Substitutions in a nanobody designed against a Pedobacter DksA C4-type domain-containing protein

The target was a DksA C4-type domain-containing protein from an unclassified Pedobacter, possibly a single domain of it.

Target sequence: MQNLTIQELFDNFERLNKEVDVIEKEISEIEFDDHSTKEFITADQAEQYLQDAAAFELRQNELEKLKQQVIEVADILSDKLCRVNTKVKLIDKDDNCEVLVYCSEGSIIVEDCKSEEKEIIVE

Starting nanobody, numbered sequentially along the chain: QVQLVESGGGLVQAGGSLRLSCAASGFRLSYIEMYWYRQAPGKEREWVAAINNIGFTTEYADSVKGRFTISRDNAKNTVYLQMNSLKPEDTAVYYCYVELEEEYWGQGTQVTVSA

Modelled complex:
Amino acid sequence: MQNLTIQELFDNFERLNKEVDVIEKEISEIEFDDHSTKEFITADQAEQYLQDAAAFELRQNELEKLKQQVIEVADILSDKLCRVNTKVKLIDKDDNCEVLVYCSEGSIIVEDCKSEEKEIIVE
Amino acid sequence: QVQLVESGGGLVQAGGSLRLSCAASGFRLSYIEMYWYRQAPGKEREWVAAINNIGFTTEYADSVKGRFTISRDNAKNTVYLQMNSLKPEDTAVYYCYVELEEEYWGQGTQVTVSA
């Protein structure tokens, strides 16, 4: 990871953050059937609940691992950006545009390029 | 141009809920610490909540812990403040804030909580 370029670190940082966003949304949409308000449940319902709880825990563990990867990449990227101590022009591969990336007070700042002169011609 | 635009304020009865939004433009909020502040009439502006994408932490003023939740949607470049169990003392103009090379404030959105 220390051998990666600033552009490669930025690409990884962007990708990992998007993966975190996806998993966080998935976890937020998981609903446990809280059987505690019911007098009875079937054995099938109990087994399904245990399977759902195990899957939920697995997704939370995956999210924590991804968050740790984001932190590791961010530490390296911000250290390089702080040492350069100026705005670095990088490519955002998803938007196919240039961005300005720099370190400010411990944060990684990404400013959008002014693309007012870019035109999309659609027929 | 860096710009912050708050919305979602209004009048609500005590015990009610509101969700404030802060739409950001000119920069990407996904990598930076964002804040909510509020200012009640005749009082100094006070910090309410913060969210930091790096480190994945949120922080809250003691007066709002357990009732308010700060979050963000990176695809919409927007920060939210979910306010539950509102009290009359939460009445204020709410501002979002970021510090890049300069300090930037939104225009504010009024929240009024009636008894």
């Amino acid at each position: 990871m220390q051998n990666l370029t600033i552009q490669e670190l930025f690409d990884n940082f962007e990708r990992l953050n998007k993966e975190v966003d996806v998993i966080e949304k998935e976890i937020s949409e998981i609903e446990f059937d809280d059987h505690s308000t019911k007098e009875f449940i079937t054995a099938d319902q109990a087994e399904q609940y245990l399977q759902d709880a195990a899957a939920f825990e697995l997704r939370q563990n995956e999210l924590e691992k991804l968050k740790q990867q984001v932190i590791e990449v961010a530490d390296i990227l911000s250290d390089k950006l702080c040492r350069v101590n100026t705005k670095v022009k990088l490519i955002d591969k998803d938007d196919n545009c240039e961005v300005l990336v720099y370190c400010s007070e411990g944060s990684i700042i990404v400013e959008d390029c002014k693309s007012e002169e870019k035109e999309i011609i659609v027929e | 141009q860096v710009q912050l635009v708050e919305s979602g304020g209004g009048l609500v009865q005590a015990g009610g809920s509101l969700r404030l939004s802060c739409a950001a433009s000119g920069f990407r909020l996904s990598y930076i610490e964002m804040y909510w502040y509020r200012q009640a009439p005749g009082k100094e502006r006070e910090w309410v909540a913060a969210i930091n994408n790096i480190g994945f932490t949120t922080e809250y003023a003691d007066s709002v812990k357990g009732r308010f939740t700060i979050s963000r949607d990176n695809a919409k470049n927007t920060v939210y403040l979910q306010m539950n169990s509102l009290k009359p003392e939460d009445t204020a103009v709410y501002y979002c804030y970021v510090e890049l090379e300069e300090e930037y404030w939104g225009q504010g959105t009024q929240v009024t909580v009636s008894a």

All structures and outcomes were computed, and none was tested by experiment.

The first variant combined Leu29 to Ile in CDR1 with Glu99 to Arg in CDR3. It ranked higher than the starting design and became the parent, the design on which further substitutions were made. Glu99 had lain near the like charge of target Glu105, whereas Arg99 formed a salt bridge with it. Position 29 made no lasting contact in either form, and framework Arg72 gained a salt bridge to target Asp21. Replacing repulsion with attraction was the likelier cause, although neither substitution was tested alone.

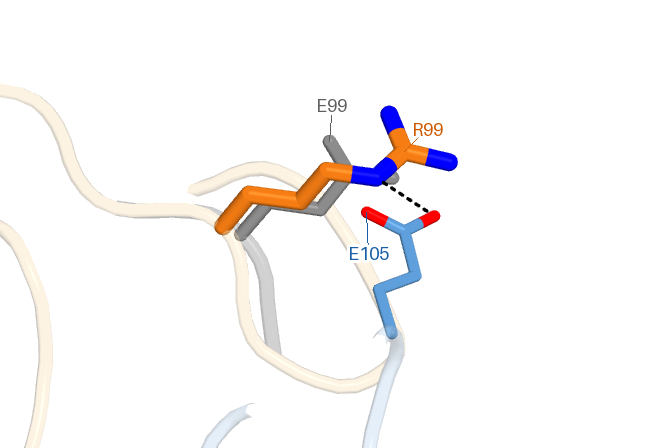
Glu99 to Arg beside target Glu105, with the old side chain in gray, the new one in orange and the target in blue. These views use one predicted model apiece and draw its polar contacts as dashes; a bond that most other predictions lack is treated as absent in the text.

Gly55 to Arg, in CDR2, was predicted to improve binding and was carried forward. Glycine had made no stable contact, while the long, positive arginine reached Asp75 on a target helix. Binder Tyr31 also gained packing against target Phe10 and Ile108. These gains apparently outweighed the loss of hydrogen bonds from binder Gly26 and Leu100 and of packing by binder Ile32.

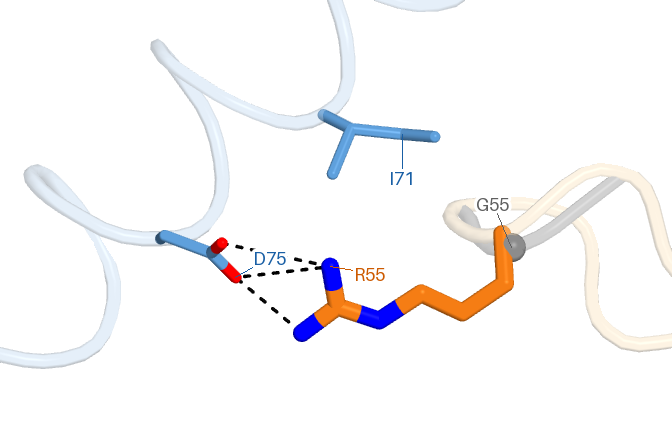
Gly55 to Arg with target Ile71 and Asp75.

A variant with Gly26 to Ala, Arg28 to Gly, Tyr31 to Lys and Ile54 to Pro scored far below the parent and was dropped. It could not be placed reliably on the target. In the parent, Arg28 had formed salt bridges with target Glu14 and Asp92, Tyr31 had lain against Phe10, Phe13, Glu14, Ile108 and Val110, and Ile54 had met Phe13 and Ala74. Losing the large CDR1 side chains was a plausible cause, but the effects could not be separated.

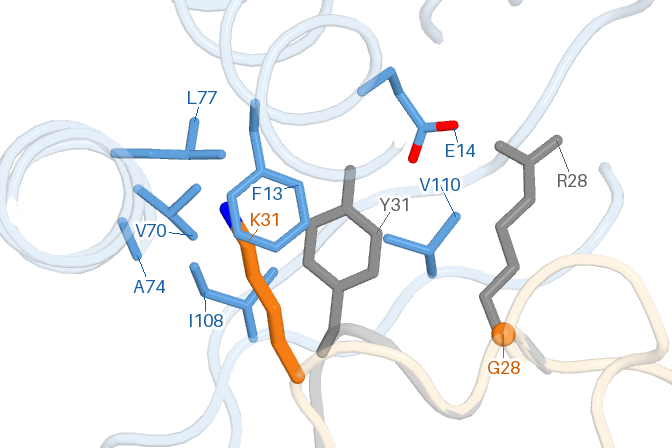
Tyr31 to Lys and Arg28 to Gly laid onto the parent's pose, with target residues including Phe13, Glu14, Ile108 and Val110.

Ser30 to Lys, Phe56 to Lys, Leu100 to Lys and Glu101 to Ile were together strongly disfavored, and the parent was retained. The pose shifted. Phe56 had covered target Val20, Lys67, Val70 and Ile71, of which Lys56 kept only Val20. Positions 100 and 101 lost their packing against target Ile109 and Tyr102. New salt bridges, from Lys30 to target Glu14 and Lys56 to target Asp21, seemingly could not compensate.

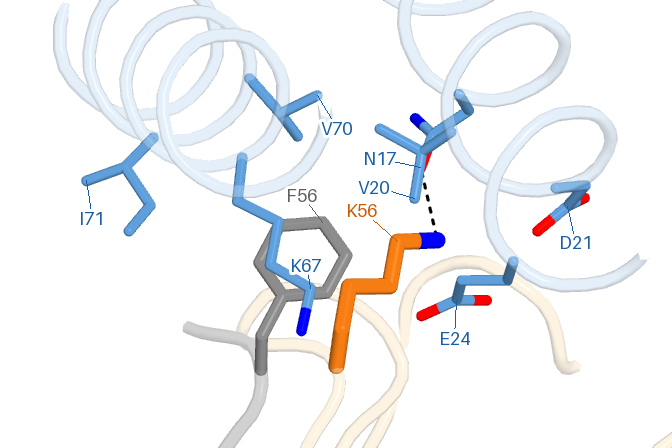
Phe56 to Lys with target residues including Val20, Asp21, Lys67, Val70 and Ile71.

The combination of Gly26 to Asp, Ile32 to Val, Asn53 to Val and Ile54 to Val ranked higher and became the new parent. Asp26 restored a main-chain hydrogen bond to target Asp112 that the starting design had made. Val32 remained at the margin of the interface, position 53 stayed out of contact, and Val54 kept target Phe13 but lost Ala74. These small changes did not clearly explain the gain, and no single substitution could be credited.

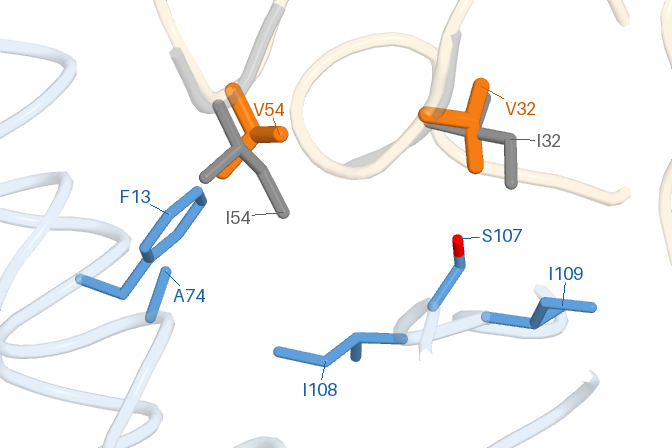
Ile54 to Val and Ile32 to Val with target Phe13, Ala74, Ser107, Ile108 and Ile109.

Phe27 to Leu, Tyr31 to Lys, Arg55 to Pro and Phe56 to Val, made together, ranked far lower and were discarded. No dependable pose emerged. Phe27 had only grazed the target, but the other substitutions removed both aromatic rings that covered its hydrophobic patches, along with the partner of target Asp75. Any of these losses could have contributed.

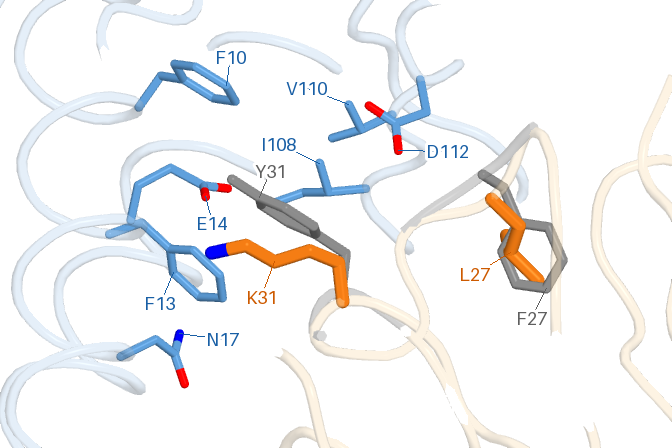
Tyr31 to Lys and Phe27 to Leu laid onto the parent's pose, with target residues including Phe10, Phe13, Ile108, Val110 and Asp112.

Arg28 to Tyr, in CDR1, left the ranking essentially unchanged and was not adopted. Arginine had formed salt bridges with target Glu14, Asp92 and Asp112. Tyrosine instead lay against Glu14, Asp92, Val99 and Val110, hydrogen-bonded to Asp92 and preserved the main-chain bond to Val110. A large ring with a hydrogen-bond donor thus appeared able to stand in for the positive charge.

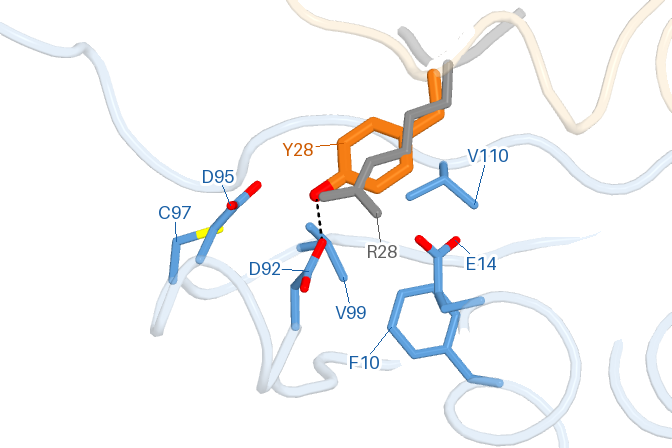
Arg28 to Tyr with target residues including Glu14, Asp92, Val99 and Val110.

Asp26 to Ser, Arg28 to Glu, Phe56 to Ala and Leu100 to Tyr were jointly predicted to impair binding severely and were not kept. The calculation found no trustworthy placement. A negative charge at position 28 would have faced the acidic partners of the arginine, and alanine would have left much of the patch under Phe56 bare, but individual effects were unresolved.

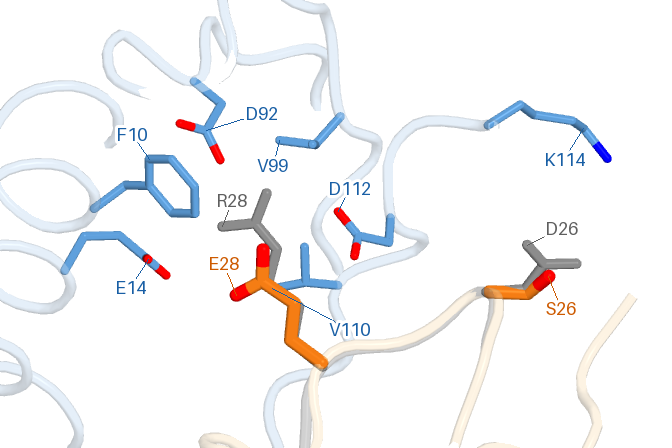
Arg28 to Glu and Asp26 to Ser laid onto the parent's pose, with target residues including Glu14, Asp92, Val110 and Asp112.

With Arg55 to Thr alone, the design scored below the parent, which was retained. The short, neutral threonine lost the salt bridge to target Asp75 and only brushed Ile71. Binder Arg28 also lost its main-chain bond to target Val110, and binder Val54 its packing against Phe13, so the cost may have extended beyond the substituted site.

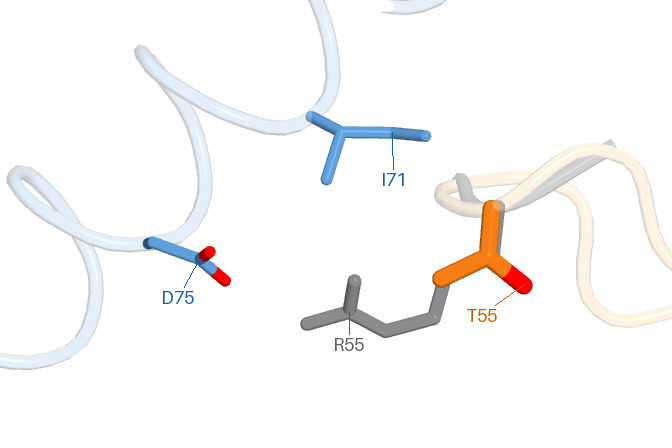
Arg55 to Thr with target Ile71 and Asp75.

Asp26 to Thr with Arg55 to Lys ranked level with the parent and was not carried forward. Thr26 preserved the main-chain bond to target Asp112, and binder Glu101 gained a hydrogen bond to target Tyr102. Lys55, like threonine, made only slight contact with Ile71 and no salt bridge to Asp75. That bridge was therefore not indispensable here, and a long, positive side chain near the acidic surface may have sufficed.

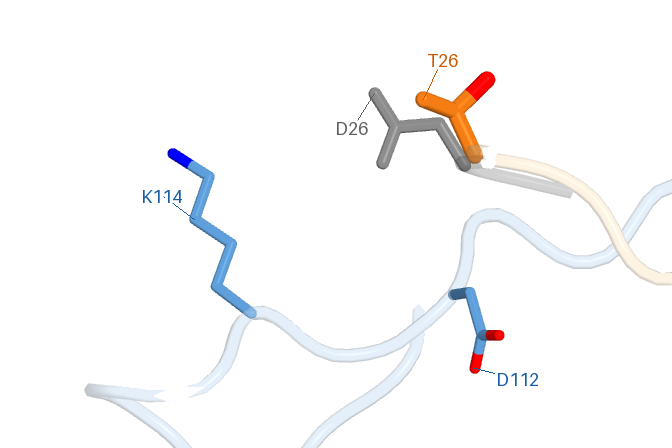
Asp26 to Thr with target Asp112 and Lys114.

The reversion Asp26 to Gly made no appreciable difference to the ranking, and Asp26 stayed. Glycine formed the same bond to target Asp112, as expected of an interaction between main-chain atoms. This suggested that the aspartate side chain was not needed to sustain the earlier four-substitution gain.

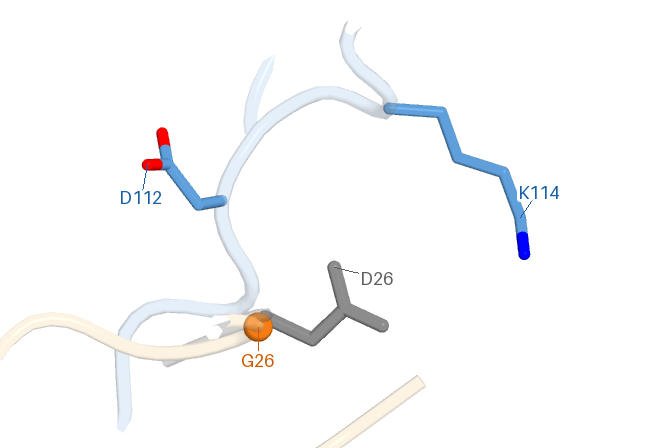
Asp26 to Gly with target Asp112 and Lys114.

On its own, Arg28 to Glu was heavily disfavored by the calculation and was rejected. The main-chain bond and packing with target Val110 survived, but the salt bridges vanished and the new carboxylate sat close to target Asp92 and Asp112. Repulsion probably added to the cost of the lost side-chain interactions.

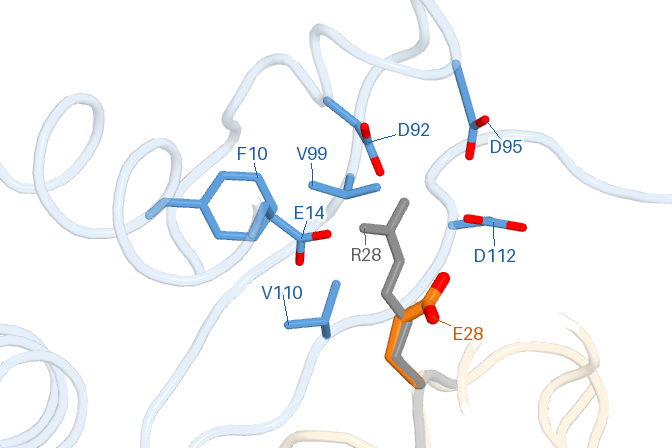
Arg28 to Glu with target residues including Glu14, Asp92, Val110 and Asp112.

Phe56 to Leu, in CDR2, ranked far below the parent and was set aside. Leucine kept contact with target Lys67 but lost Val20, Val70 and Ile71. Hydrophobic character alone was evidently insufficient, and this helical surface seemed to require the breadth of the ring.

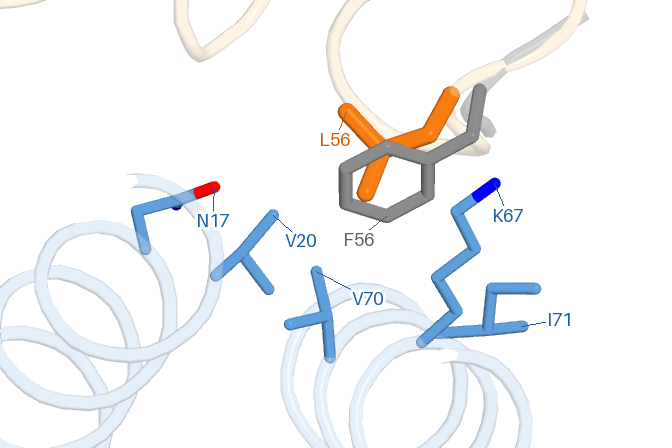
Phe56 to Leu with target Asn17, Val20, Lys67, Val70 and Ile71.

A variant carrying Asp26 to Glu, Arg28 to Tyr, Ser30 to Thr and Arg99 to Ile ranked lower and did not replace the parent. Glu26 added a salt bridge to target Lys114, Tyr28 again traded salt bridges for a hydrogen bond to Asp92, and Thr30 remained peripheral. Ile99 lost the pairing with target Glu105. Because Tyr28 alone had been neutral, position 99 was a reasonable but unconfirmed suspect.

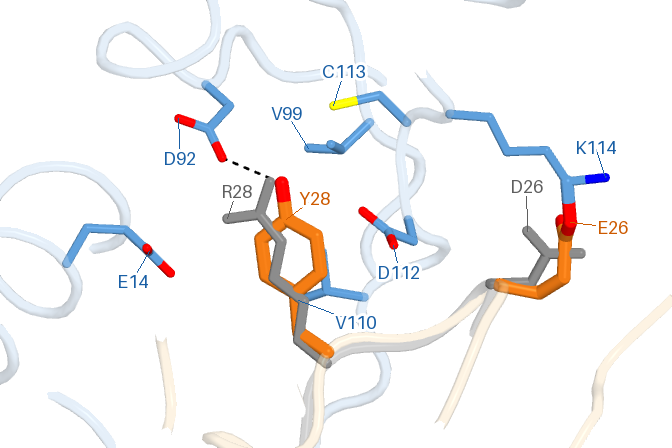
Arg28 to Tyr and Asp26 to Glu with target residues including Asp92, Val110, Asp112 and Lys114.

Pairing Phe56 to Ser with Arg99 to Asp was predicted to impair binding greatly, and the parent stood. Ser56 retained only target Lys67, while Asp99 turned the salt bridge with target Glu105 back into a like-charge approach. Given the leucine result, losing the ring might alone have accounted for the drop.

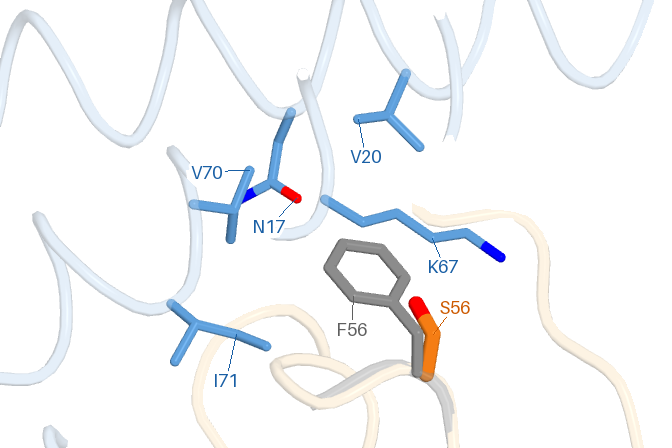
Phe56 to Ser with target Asn17, Val20, Lys67, Val70 and Ile71.

Glu101 to Asp, in CDR3, scored about the same as the parent and was not taken up. Glutamate had rested against target Tyr102, whereas the shorter aspartate only skimmed Tyr102, Ser104 and Ile109. That packing therefore appeared to contribute little.

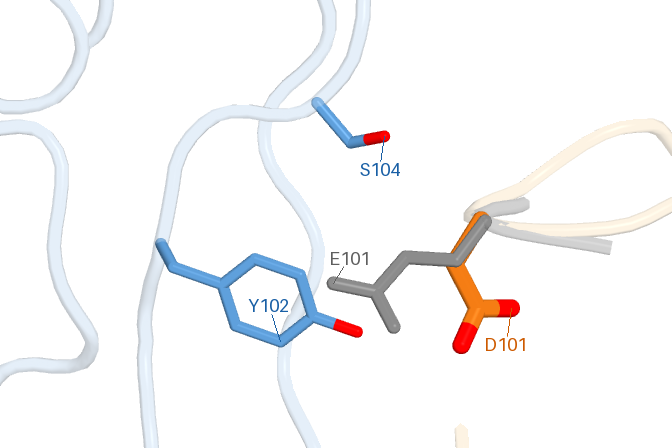
Glu101 to Asp with target Tyr102 and Ser104.

Arg28 to Ser scored far below the parent and was discarded. Serine kept the main-chain bond and packing with target Val110 but lost the salt bridges to Glu14, Asp92 and Asp112. Since serine introduced no repulsion and tyrosine had been tolerated, the site seemed to need a side chain large enough to reach the acidic cluster and donate a hydrogen bond.

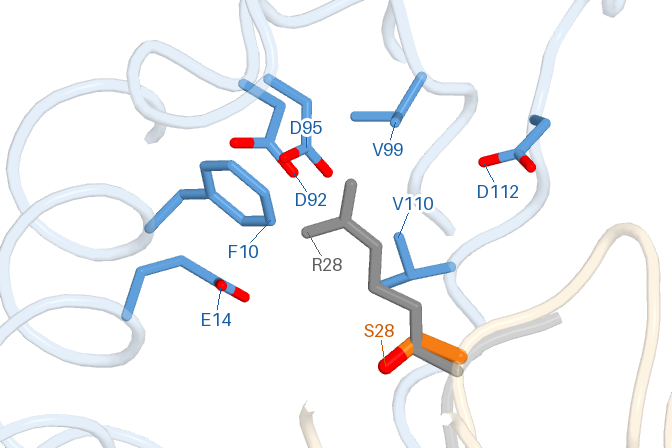
Arg28 to Ser with target residues including Glu14, Asp92, Val110 and Asp112.

The best design overall was the fifth variant, which carried Gly26 to Asp, Leu29 to Ile, Ile32 to Val, Asn53 to Val, Ile54 to Val, Gly55 to Arg and Glu99 to Arg. It ranked far higher than the starting design, and its interface was predicted with confidence.

Final sequence: QVQLVESGGGLVQAGGSLRLSCAASDFRISYVEMYWYRQAPGKEREWVAAINVVRFTTEYADSVKGRFTISRDNAKNTVYLQMNSLKPEDTAVYYCYVRLEEEYWGQGTQVTVSA

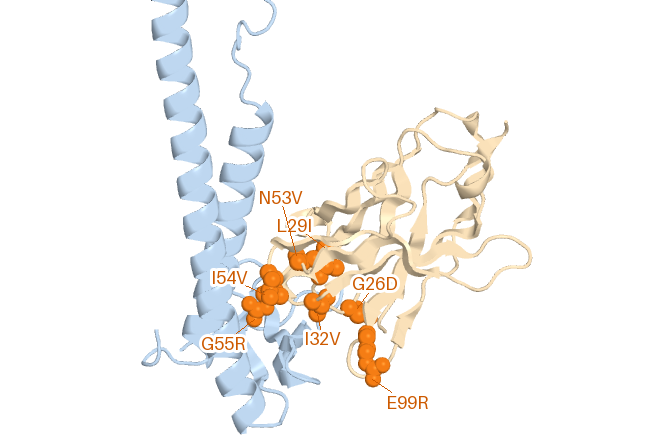
The final complex, with the target in pale blue, the binder in pale orange and side chains that differ from the start as orange spheres.

The predictions favored a binder that covered the target's hydrophobic patches with aromatic rings and met its acidic residues with long, positive side chains. The clearest preferences were for phenylalanine at binder position 56, across target Val20, Lys67, Val70 and Ile71, and for arginine or tyrosine at position 28, facing target Glu14 and Asp92. Binder Tyr31 spanned target Phe10, Phe13, Ile108 and Val110, although it was replaced only alongside other residues. Arginine was favored at position 55 near target Asp75, with lysine apparently tolerated, and less certainly at position 99 opposite target Glu105.

Binder Val54, Arg72 and Leu100 supplied supporting contacts with target Phe13, the Asp21 and Glu24 pair, and Ile109, respectively. Position 26 bonded through its main chain and accepted several side chains, and position 101 accepted either acidic residue. The predictions argued against a small or acidic residue at position 28, a smaller or non-aromatic one at 56, a short neutral one at 55, probably an acidic one at 99, and trading hydrophobic packing for new salt bridges.